# Refining a nanobody against a Nonomuraea acyl carrier protein

The target was an acyl carrier protein from Nonomuraea, one of a family of small proteins that hold growing acyl chains during biosynthesis. The nanobody's site was a mostly helical surface toward the target's C-terminus.

Target sequence: MTEEFTLDQLNRIVGEDSDVLISPEQAGAAFADLGLDSLALVELAERLVDEYDVPAPEDVYRDLGTPDLVLDYVNRHLGKGRQAGDEEFACT

Starting nanobody: DVQLQESGGGSVQAGGSLTLSCTASGLTSDRYVFGWYRQAPGKERELIATIYPGGLTYYKDSVQGRFIITRDNTGDNTKSTVTLQMNRLKPEDTAVYYCNTGRVGSTDETWGQGTRVTVSS

Folding the sequences together gives this model.
Amino acid sequence: MTEEFTLDQLNRIVGEDSDVLISPEQAGAAFADLGLDSLALVELAERLVDEYDVPAPEDVYRDLGTPDLVLDYVNRHLGKGRQAGDEEFACT
Amino acid sequence: DVQLQESGGGSVQAGGSLTLSCTASGLTSDRYVFGWYRQAPGKERELIATIYPGGLTYYKDSVQGRFIITRDNTGDNTKSTVTLQMNRLKPEDTAVYYCNTGRVGSTDETWGQGTRVTVSS
């Protein structure tokens, strides 16, 4: 089942091992300022590989740095294989 | 409105190089992510390179070390040019290449029209 990766889904994952709940207004803030450390980000990466088949090069989420960039990264990979050969989907 | 204009596609022999360009206008901040995708005949479109705000890059394994994505910002947040330098090209790199961008935190995205790259053996 292909679905969009949302802030709610991110919060579900990070909330398993922390008390952190990220509001939409905080999605641009650094993970460190939100209380998420390197271990939490490694666990997030492992979970996304396992559940969503999203590649996680070493330190990618730490290097992205913020929840909104992680959402963008994951959703770009979930859109892999999107067909653009049809004119109504080709370009804007 | 965001607009993308792609250029630089063409035909080369294996081992050659090409440079693709994607010129964006109408940006509203410095928080846009740019990606290069490609679609080979009979295959699904695939993400091959991304450049994020702050300069972090991602490459698919099949192009890592051969392709280089760069972003040329002039301090004007309304415009950007993103370049994909493609080196040591192989016949399996033959595809239509697409530039894509979207503002971080938005579901809206803009796609280029595509530029064809053909690599002859």

All structures and effects on binding here were a prediction model's presumably reasonable guesses, not measurements. Numbering runs sequentially along each chain rather than by an antibody scheme. Every substitution was in the nanobody, and each variant was compared with its parent, the best design up to that point.

## Arg31Leu, Leu56His and Thr110His

Arg31 in CDR1 formed a salt bridge with target Asp68, Leu56 in CDR2 rested against target Asp63 and Leu64, and Thr110 in CDR3 had no stable contact. The variant scored below the parent and was dropped. It could not be placed reliably, perhaps because it gave up a charge pair and a nonpolar contact together.

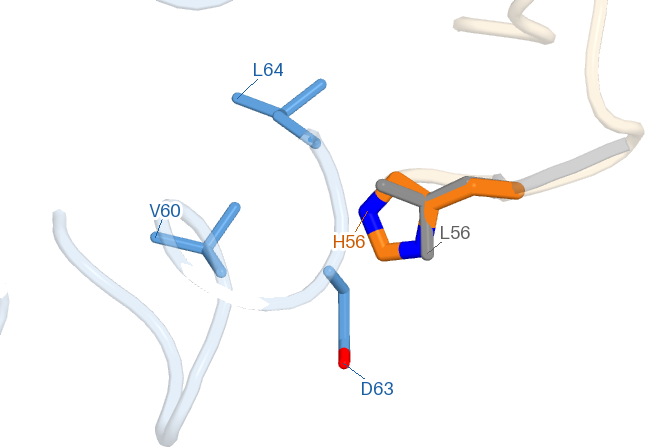
Leu56His overlaid on the parent's pose near target Val60, Asp63 and Leu64, with the old side chain gray, the new one orange and target residues blue. Only one of the repeated predictions is pictured each time, with dashes for its possible hydrogen bonds; a bond that most other predictions lack is treated as absent in the text.

## Leu56Ile

Leu56, beside target Asp63 and Leu64, was exchanged for its isomer. This variant ranked higher and became the parent. Ile56 kept both neighbors, and nanobody Tyr52 gained contact with target Asp72. Branching closer to the backbone may have seated CDR2 more snugly.

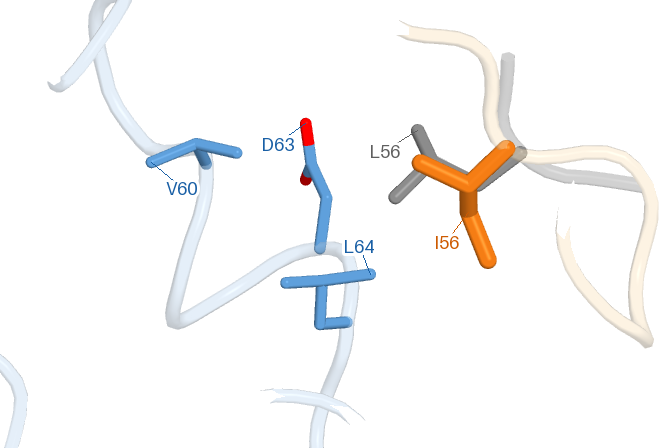
Leu56Ile beside target Val60, Asp63 and Leu64.

## Tyr52Trp, Thr107Ala and Glu109Asp

Tyr52 in CDR2 lay against target Leu64, Asp72 and Tyr73. In CDR3, Thr107 grazed target Gly81, and Glu109 formed a salt bridge with target Arg82. By the model, the variant was far less likely to bind. Its placement was uncertain, and either the bulkier ring or the shorter acid could plausibly have disturbed the fit.

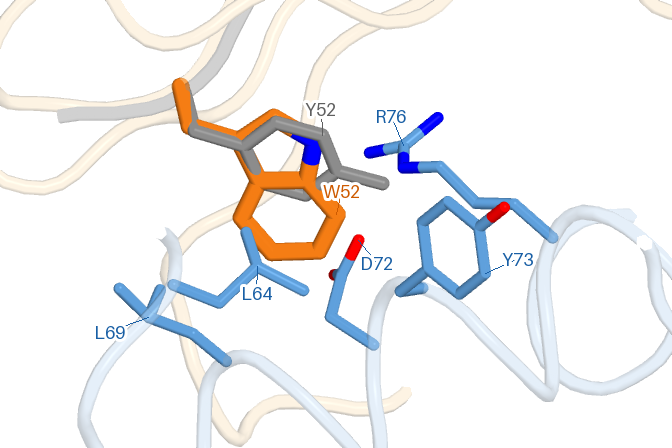
Tyr52Trp overlaid on the parent's pose, with target Leu64, Leu69, Asp72, Tyr73 and Arg76.

## Thr107Ala

Thr107, at the edge of target Gly81, was next replaced alone. The variant scored about level with the parent, which was retained. Alanine brushed the same glycine, suggesting that the preceding loss had come from Tyr52Trp, Glu109Asp or both.

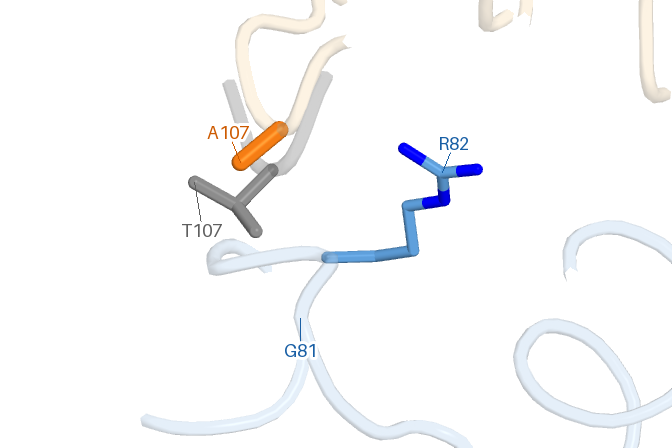
Thr107Ala near target Gly81 and Arg82.

## Arg31Asn, Val33Gln and Glu109Asp

Arg31 and Glu109 paired with target Asp68 and Arg82, respectively. Val33 in CDR1 touched target Asp72 and Arg76, with a backbone hydrogen bond to the latter. The modelled interaction became much weaker, and no dependable arrangement emerged. Disrupted salt bridges or crowding by glutamine were possible causes.

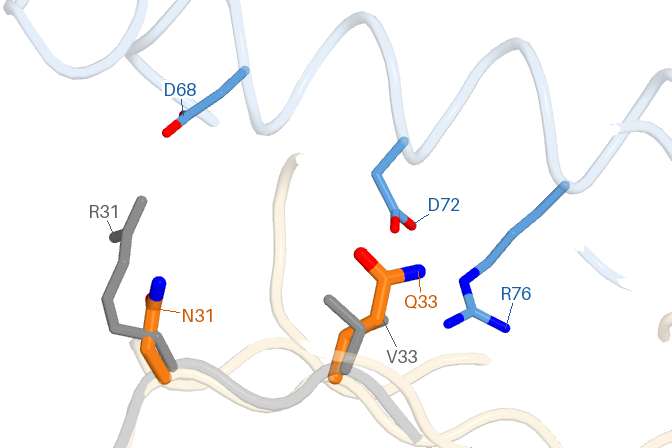
Val33Gln and Arg31Asn overlaid on the parent's pose, with target Asp68, Asp72 and Arg76.

## Tyr58Leu, Arg103Leu and Asp108Glu

Tyr58 in CDR2 contacted target Pro55, Pro57, Tyr73 and His77, hydrogen bonding to the histidine. Arg103 and Asp108 in CDR3 had no consistent partners. Scoring far above the parent, this variant replaced it.

The nanobody shifted, setting Leu58 against target Tyr73, Arg76 and His77. Leu103 grazed target Arg82, while Glu108 stayed free. Target Arg76 traded contacts with nanobody Val33, Tyr37 and Asn100 for packing and a hydrogen bond with Thr50, and nanobody Arg31 gained a hydrogen bond to target Thr66. The smaller side chain at 58 may have allowed this reseating, although its effect was not isolated.

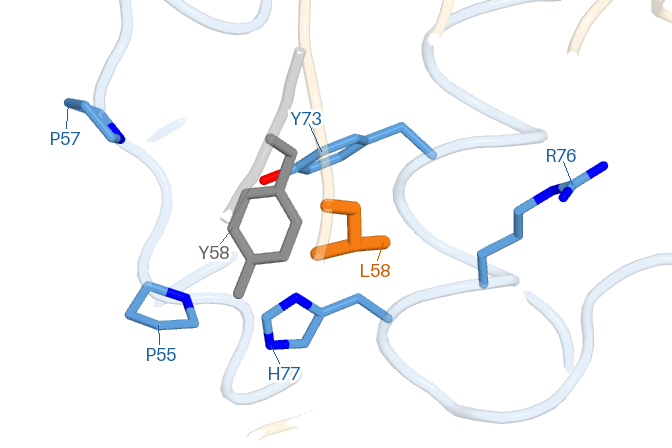
Tyr58Leu among target Pro55, Pro57, Tyr73, Arg76 and His77.

## Glu109Ala

In the new parent, Glu109 leaned on target Arg82. The alanine variant ranked lower. That contact disappeared and the nanobody moved, costing Tyr52 its contact with target Leu69 and its hydrogen bond to the target Asp72 backbone. Framework Arg45 and Trp111 reached target Phe89, apparently without compensating. The long acidic side chain may have helped orient the nanobody.

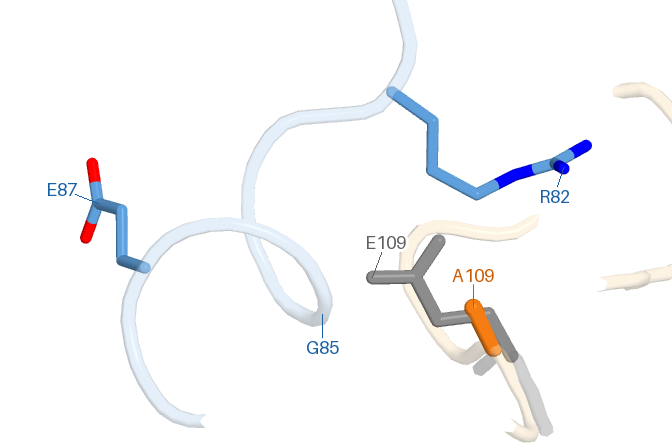
Glu109Ala near target Arg82, Gly85 and Glu87.

## Tyr52Arg

Tyr52 now nestled among target Leu64, Leu69, Asp72 and Tyr73, hydrogen bonding to the Asp72 side chain and the backbones of Asp72 and Tyr73. With arginine, predicted binding became far less likely. The model found no convincing placement, presumably because a flexible, charged side chain could not reproduce the ring's fit.

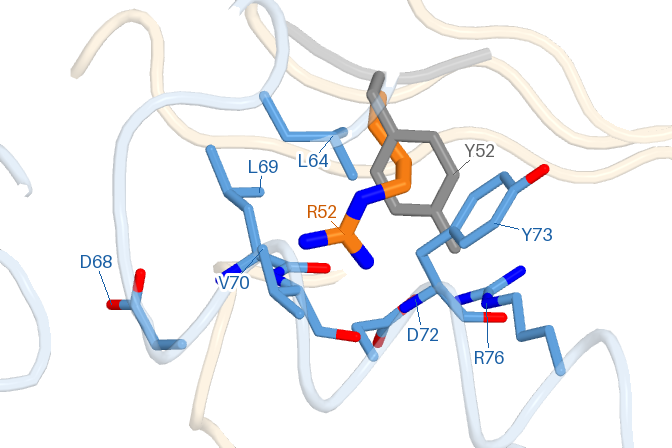
Tyr52Arg overlaid on the parent's pose, with target residues including Leu64, Leu69, Asp72 and Tyr73.

## Arg31Tyr, Val104Pro and Ser106Gly

Arg31 engaged target Thr66 and Asp68. In CDR3, Val104 covered target Asp68 and Leu69, and Ser106 made a backbone hydrogen bond to target Arg82. The ranking was essentially unchanged, so the parent stayed.

Tyr31 lost the salt bridge but hydrogen bonded to target Thr66 and lay against it and Leu69. Pro104 kept valine's contacts, whereas Gly106 lost serine's. The new packing may have offset the lost polar interactions.

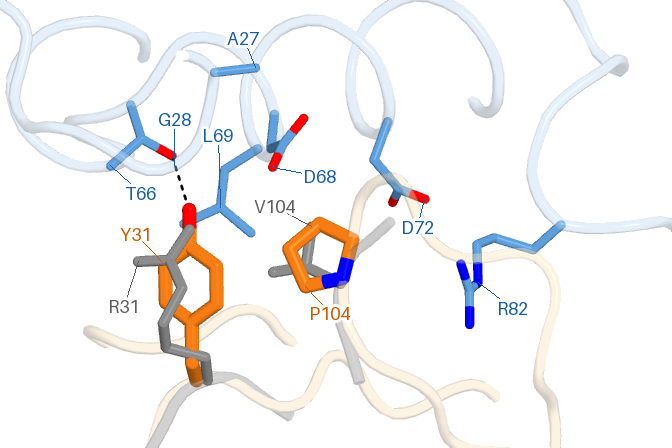
Arg31Tyr and Val104Pro near target residues including Thr66, Asp68 and Leu69.

## Ile56Leu, Leu58Thr and Gly102Ala

Ile56 contacted target Val60, Asp63, Leu64 and Tyr73, and Leu58 met target Tyr73, Arg76 and His77. Gly102 in CDR3 made a backbone hydrogen bond to target Arg82. The combination scored far below the parent.

In a shifted pose, Leu56 kept only target Leu64 and Tyr73, Thr58 kept only Tyr73, and Ala102 scarcely reached Arg82. Nanobody Thr50 and Tyr52 also lost interactions. Thinner nonpolar packing by CDR2 probably contributed.

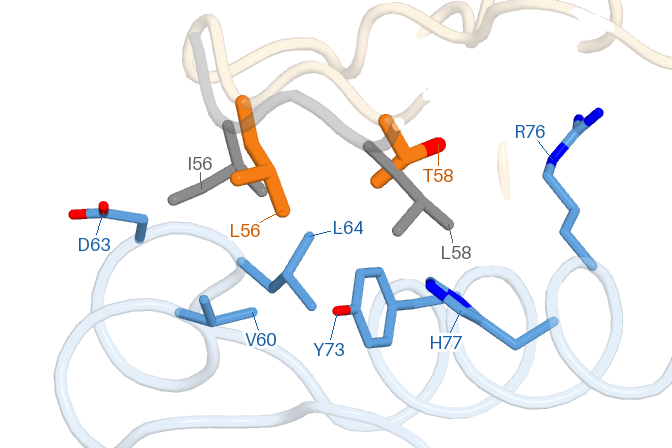
Ile56Leu and Leu58Thr with target Val60, Asp63, Leu64, Tyr73, Arg76 and His77.

## Val33Trp

Val33 only skimmed target Leu69, Asp72, Arg76 and Arg82. Tryptophan made the modelled interaction far weaker and left the pose unresolved. Though lightly engaged, valine probably occupied a space too tight for an indole ring.

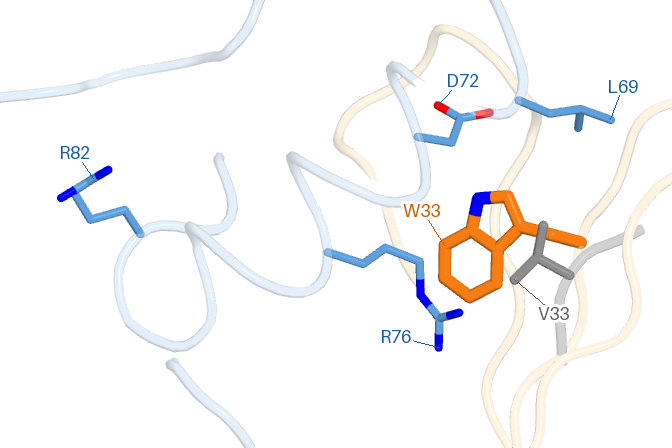
Val33Trp amid target Leu69, Asp72, Arg76 and Arg82.

## Arg31His, Thr50Ser and Thr107Val

Arg31 bonded with target Thr66 and Asp68, Thr50 in CDR2 both pressed against and hydrogen bonded to target Arg76, and Thr107 had no lasting contact. This variant ranked much lower. His31 touched only target Leu69, Ser50 kept the hydrogen bond without the packing, and Val107 brushed target Arg82. The losses at 31 and 50 may both have mattered.

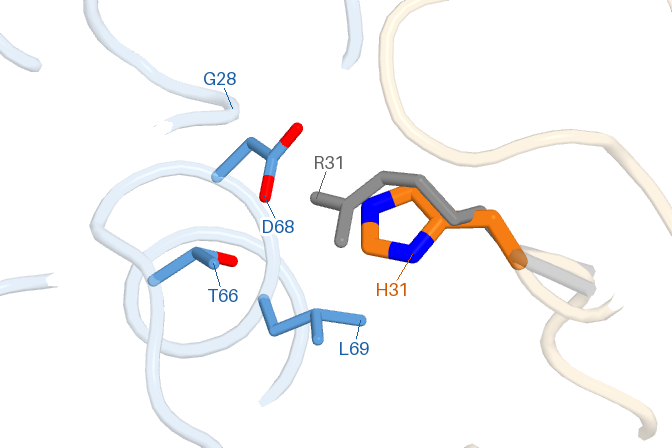
Arg31His near target Gly28, Thr66, Asp68 and Leu69.

## Val104Phe

Val104 sat against target Asp68 and Leu69. Phenylalanine put the variant far below the parent. The ring met target Asp68 and Asp72 but left Leu69, while nanobody Tyr52 lost its own Leu69 contact and its bond to the Asp72 backbone. The added bulk seemed to have unsettled the tyrosine.

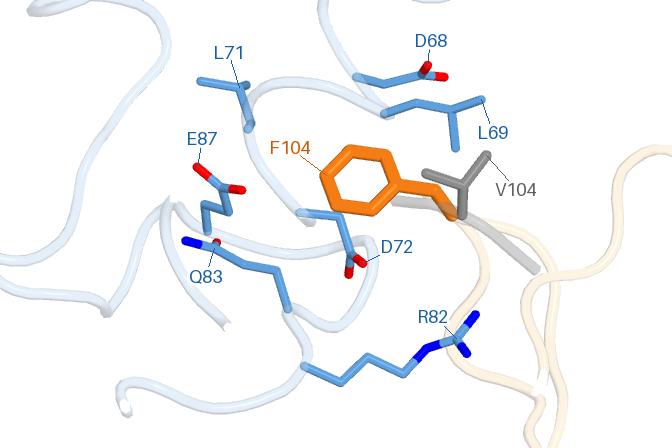
Val104Phe with target residues including Asp68, Leu69 and Asp72.

## Tyr52Thr

Tyr52, held among target Leu64, Leu69, Asp72 and Tyr73, was changed to a smaller hydroxyl-bearing residue. The model judged binding much less likely and gave no trustworthy pose. Threonine was probably too short to fill the space or reach the same hydrogen bond partners.

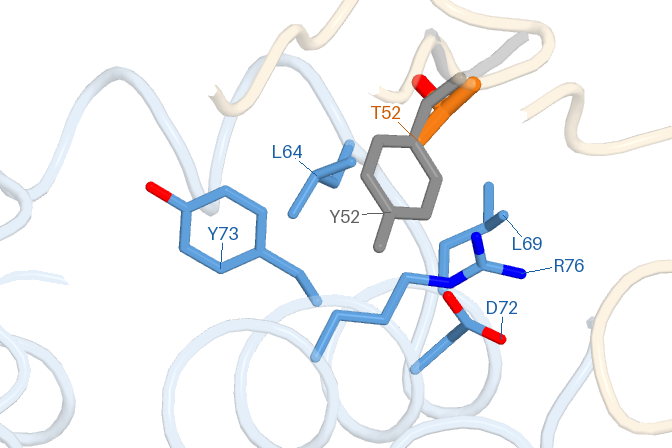
Tyr52Thr overlaid on the parent's pose, with target Leu64, Leu69, Asp72, Tyr73 and Arg76.

## Arg31Gly, Ile56Tyr and Gly102Arg

Arg31 held target Thr66 and Asp68, Ile56 fitted against target Val60, Asp63, Leu64 and Tyr73, and Gly102 bonded to target Arg82. The variant ranked far lower. With its placement unreliable, contacts could not explain the loss, though removing a salt bridge while enlarging two interface residues may have spoiled the fit.

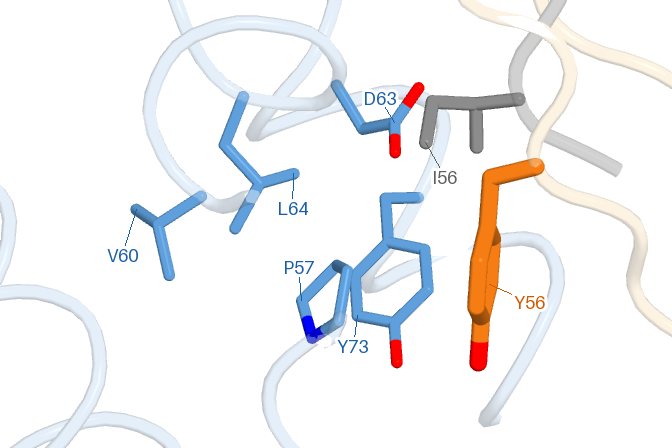
Ile56Tyr near target Pro57, Val60, Asp63, Leu64 and Tyr73.

## Leu58Ile

Leu58 lay across target Tyr73, Arg76 and His77. With its isomer, the modelled interaction weakened sharply. The nanobody shifted, taking Ile58 to target Val60, Leu64 and Tyr73. Target Arg76 returned from nanobody Thr50 to Val33 and Asn100, nanobody Arg31 lost target Thr66, and nanobody Tyr98 met target Phe89. This partial reversal of the earlier reseating suggested that leucine's shape mattered beyond its hydrophobicity.

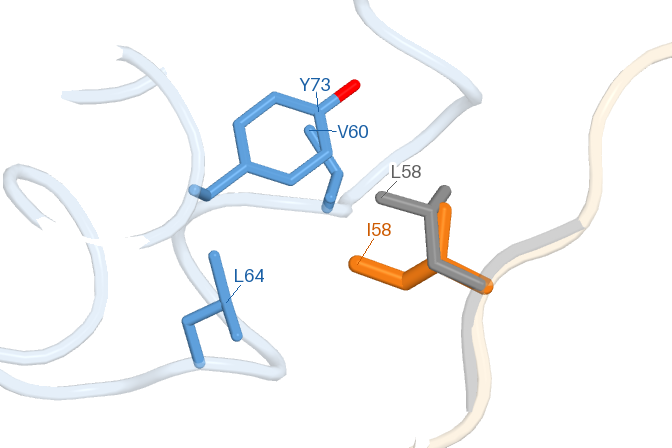
Leu58Ile with the parent overlaid on the new pose, near target Val60, Leu64 and Tyr73.

## The resulting design

The best design carried Leu56Ile, Tyr58Leu, Arg103Leu and Asp108Glu. It ranked far above the starting nanobody, and its interface was predicted with confidence.

Final nanobody: DVQLQESGGGSVQAGGSLTLSCTASGLTSDRYVFGWYRQAPGKERELIATIYPGGITLYKDSVQGRFIITRDNTGDNTKSTVTLQMNRLKPEDTAVYYCNTGLVGSTEETWGQGTRVTVSS

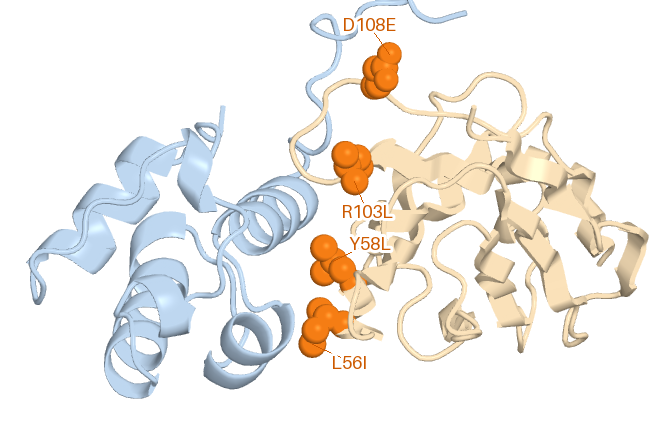
The final complex, with the target pale blue, the nanobody pale orange and side chains that differ from the start as orange spheres.

## What the predictions favored

CDR2 carried the core of the interface. The predictions favored tyrosine at 52, combining ring packing around target Leu64 and Leu69 with hydrogen bonds to target Asp72 and Tyr73. Beside it they preferred aliphatic side chains of particular shapes: isoleucine at 56 against target Val60, Asp63 and Leu64, and leucine at 58 against target Tyr73, Arg76 and His77. Thr50 offered target Arg76 both packing and a hydroxyl, though it was never varied alone.

Around this core, the favored design had a compact residue at 104 and glutamate at 109 beside target Arg82. Position 31 appeared to suit a long side chain able to hydrogen bond with target Thr66, either arginine or, in one combination, tyrosine. The clearest things to avoid were replacing Tyr52, putting large aromatic rings at 33 or 104, introducing β-branching at 58 and trimming Glu109 to alanine.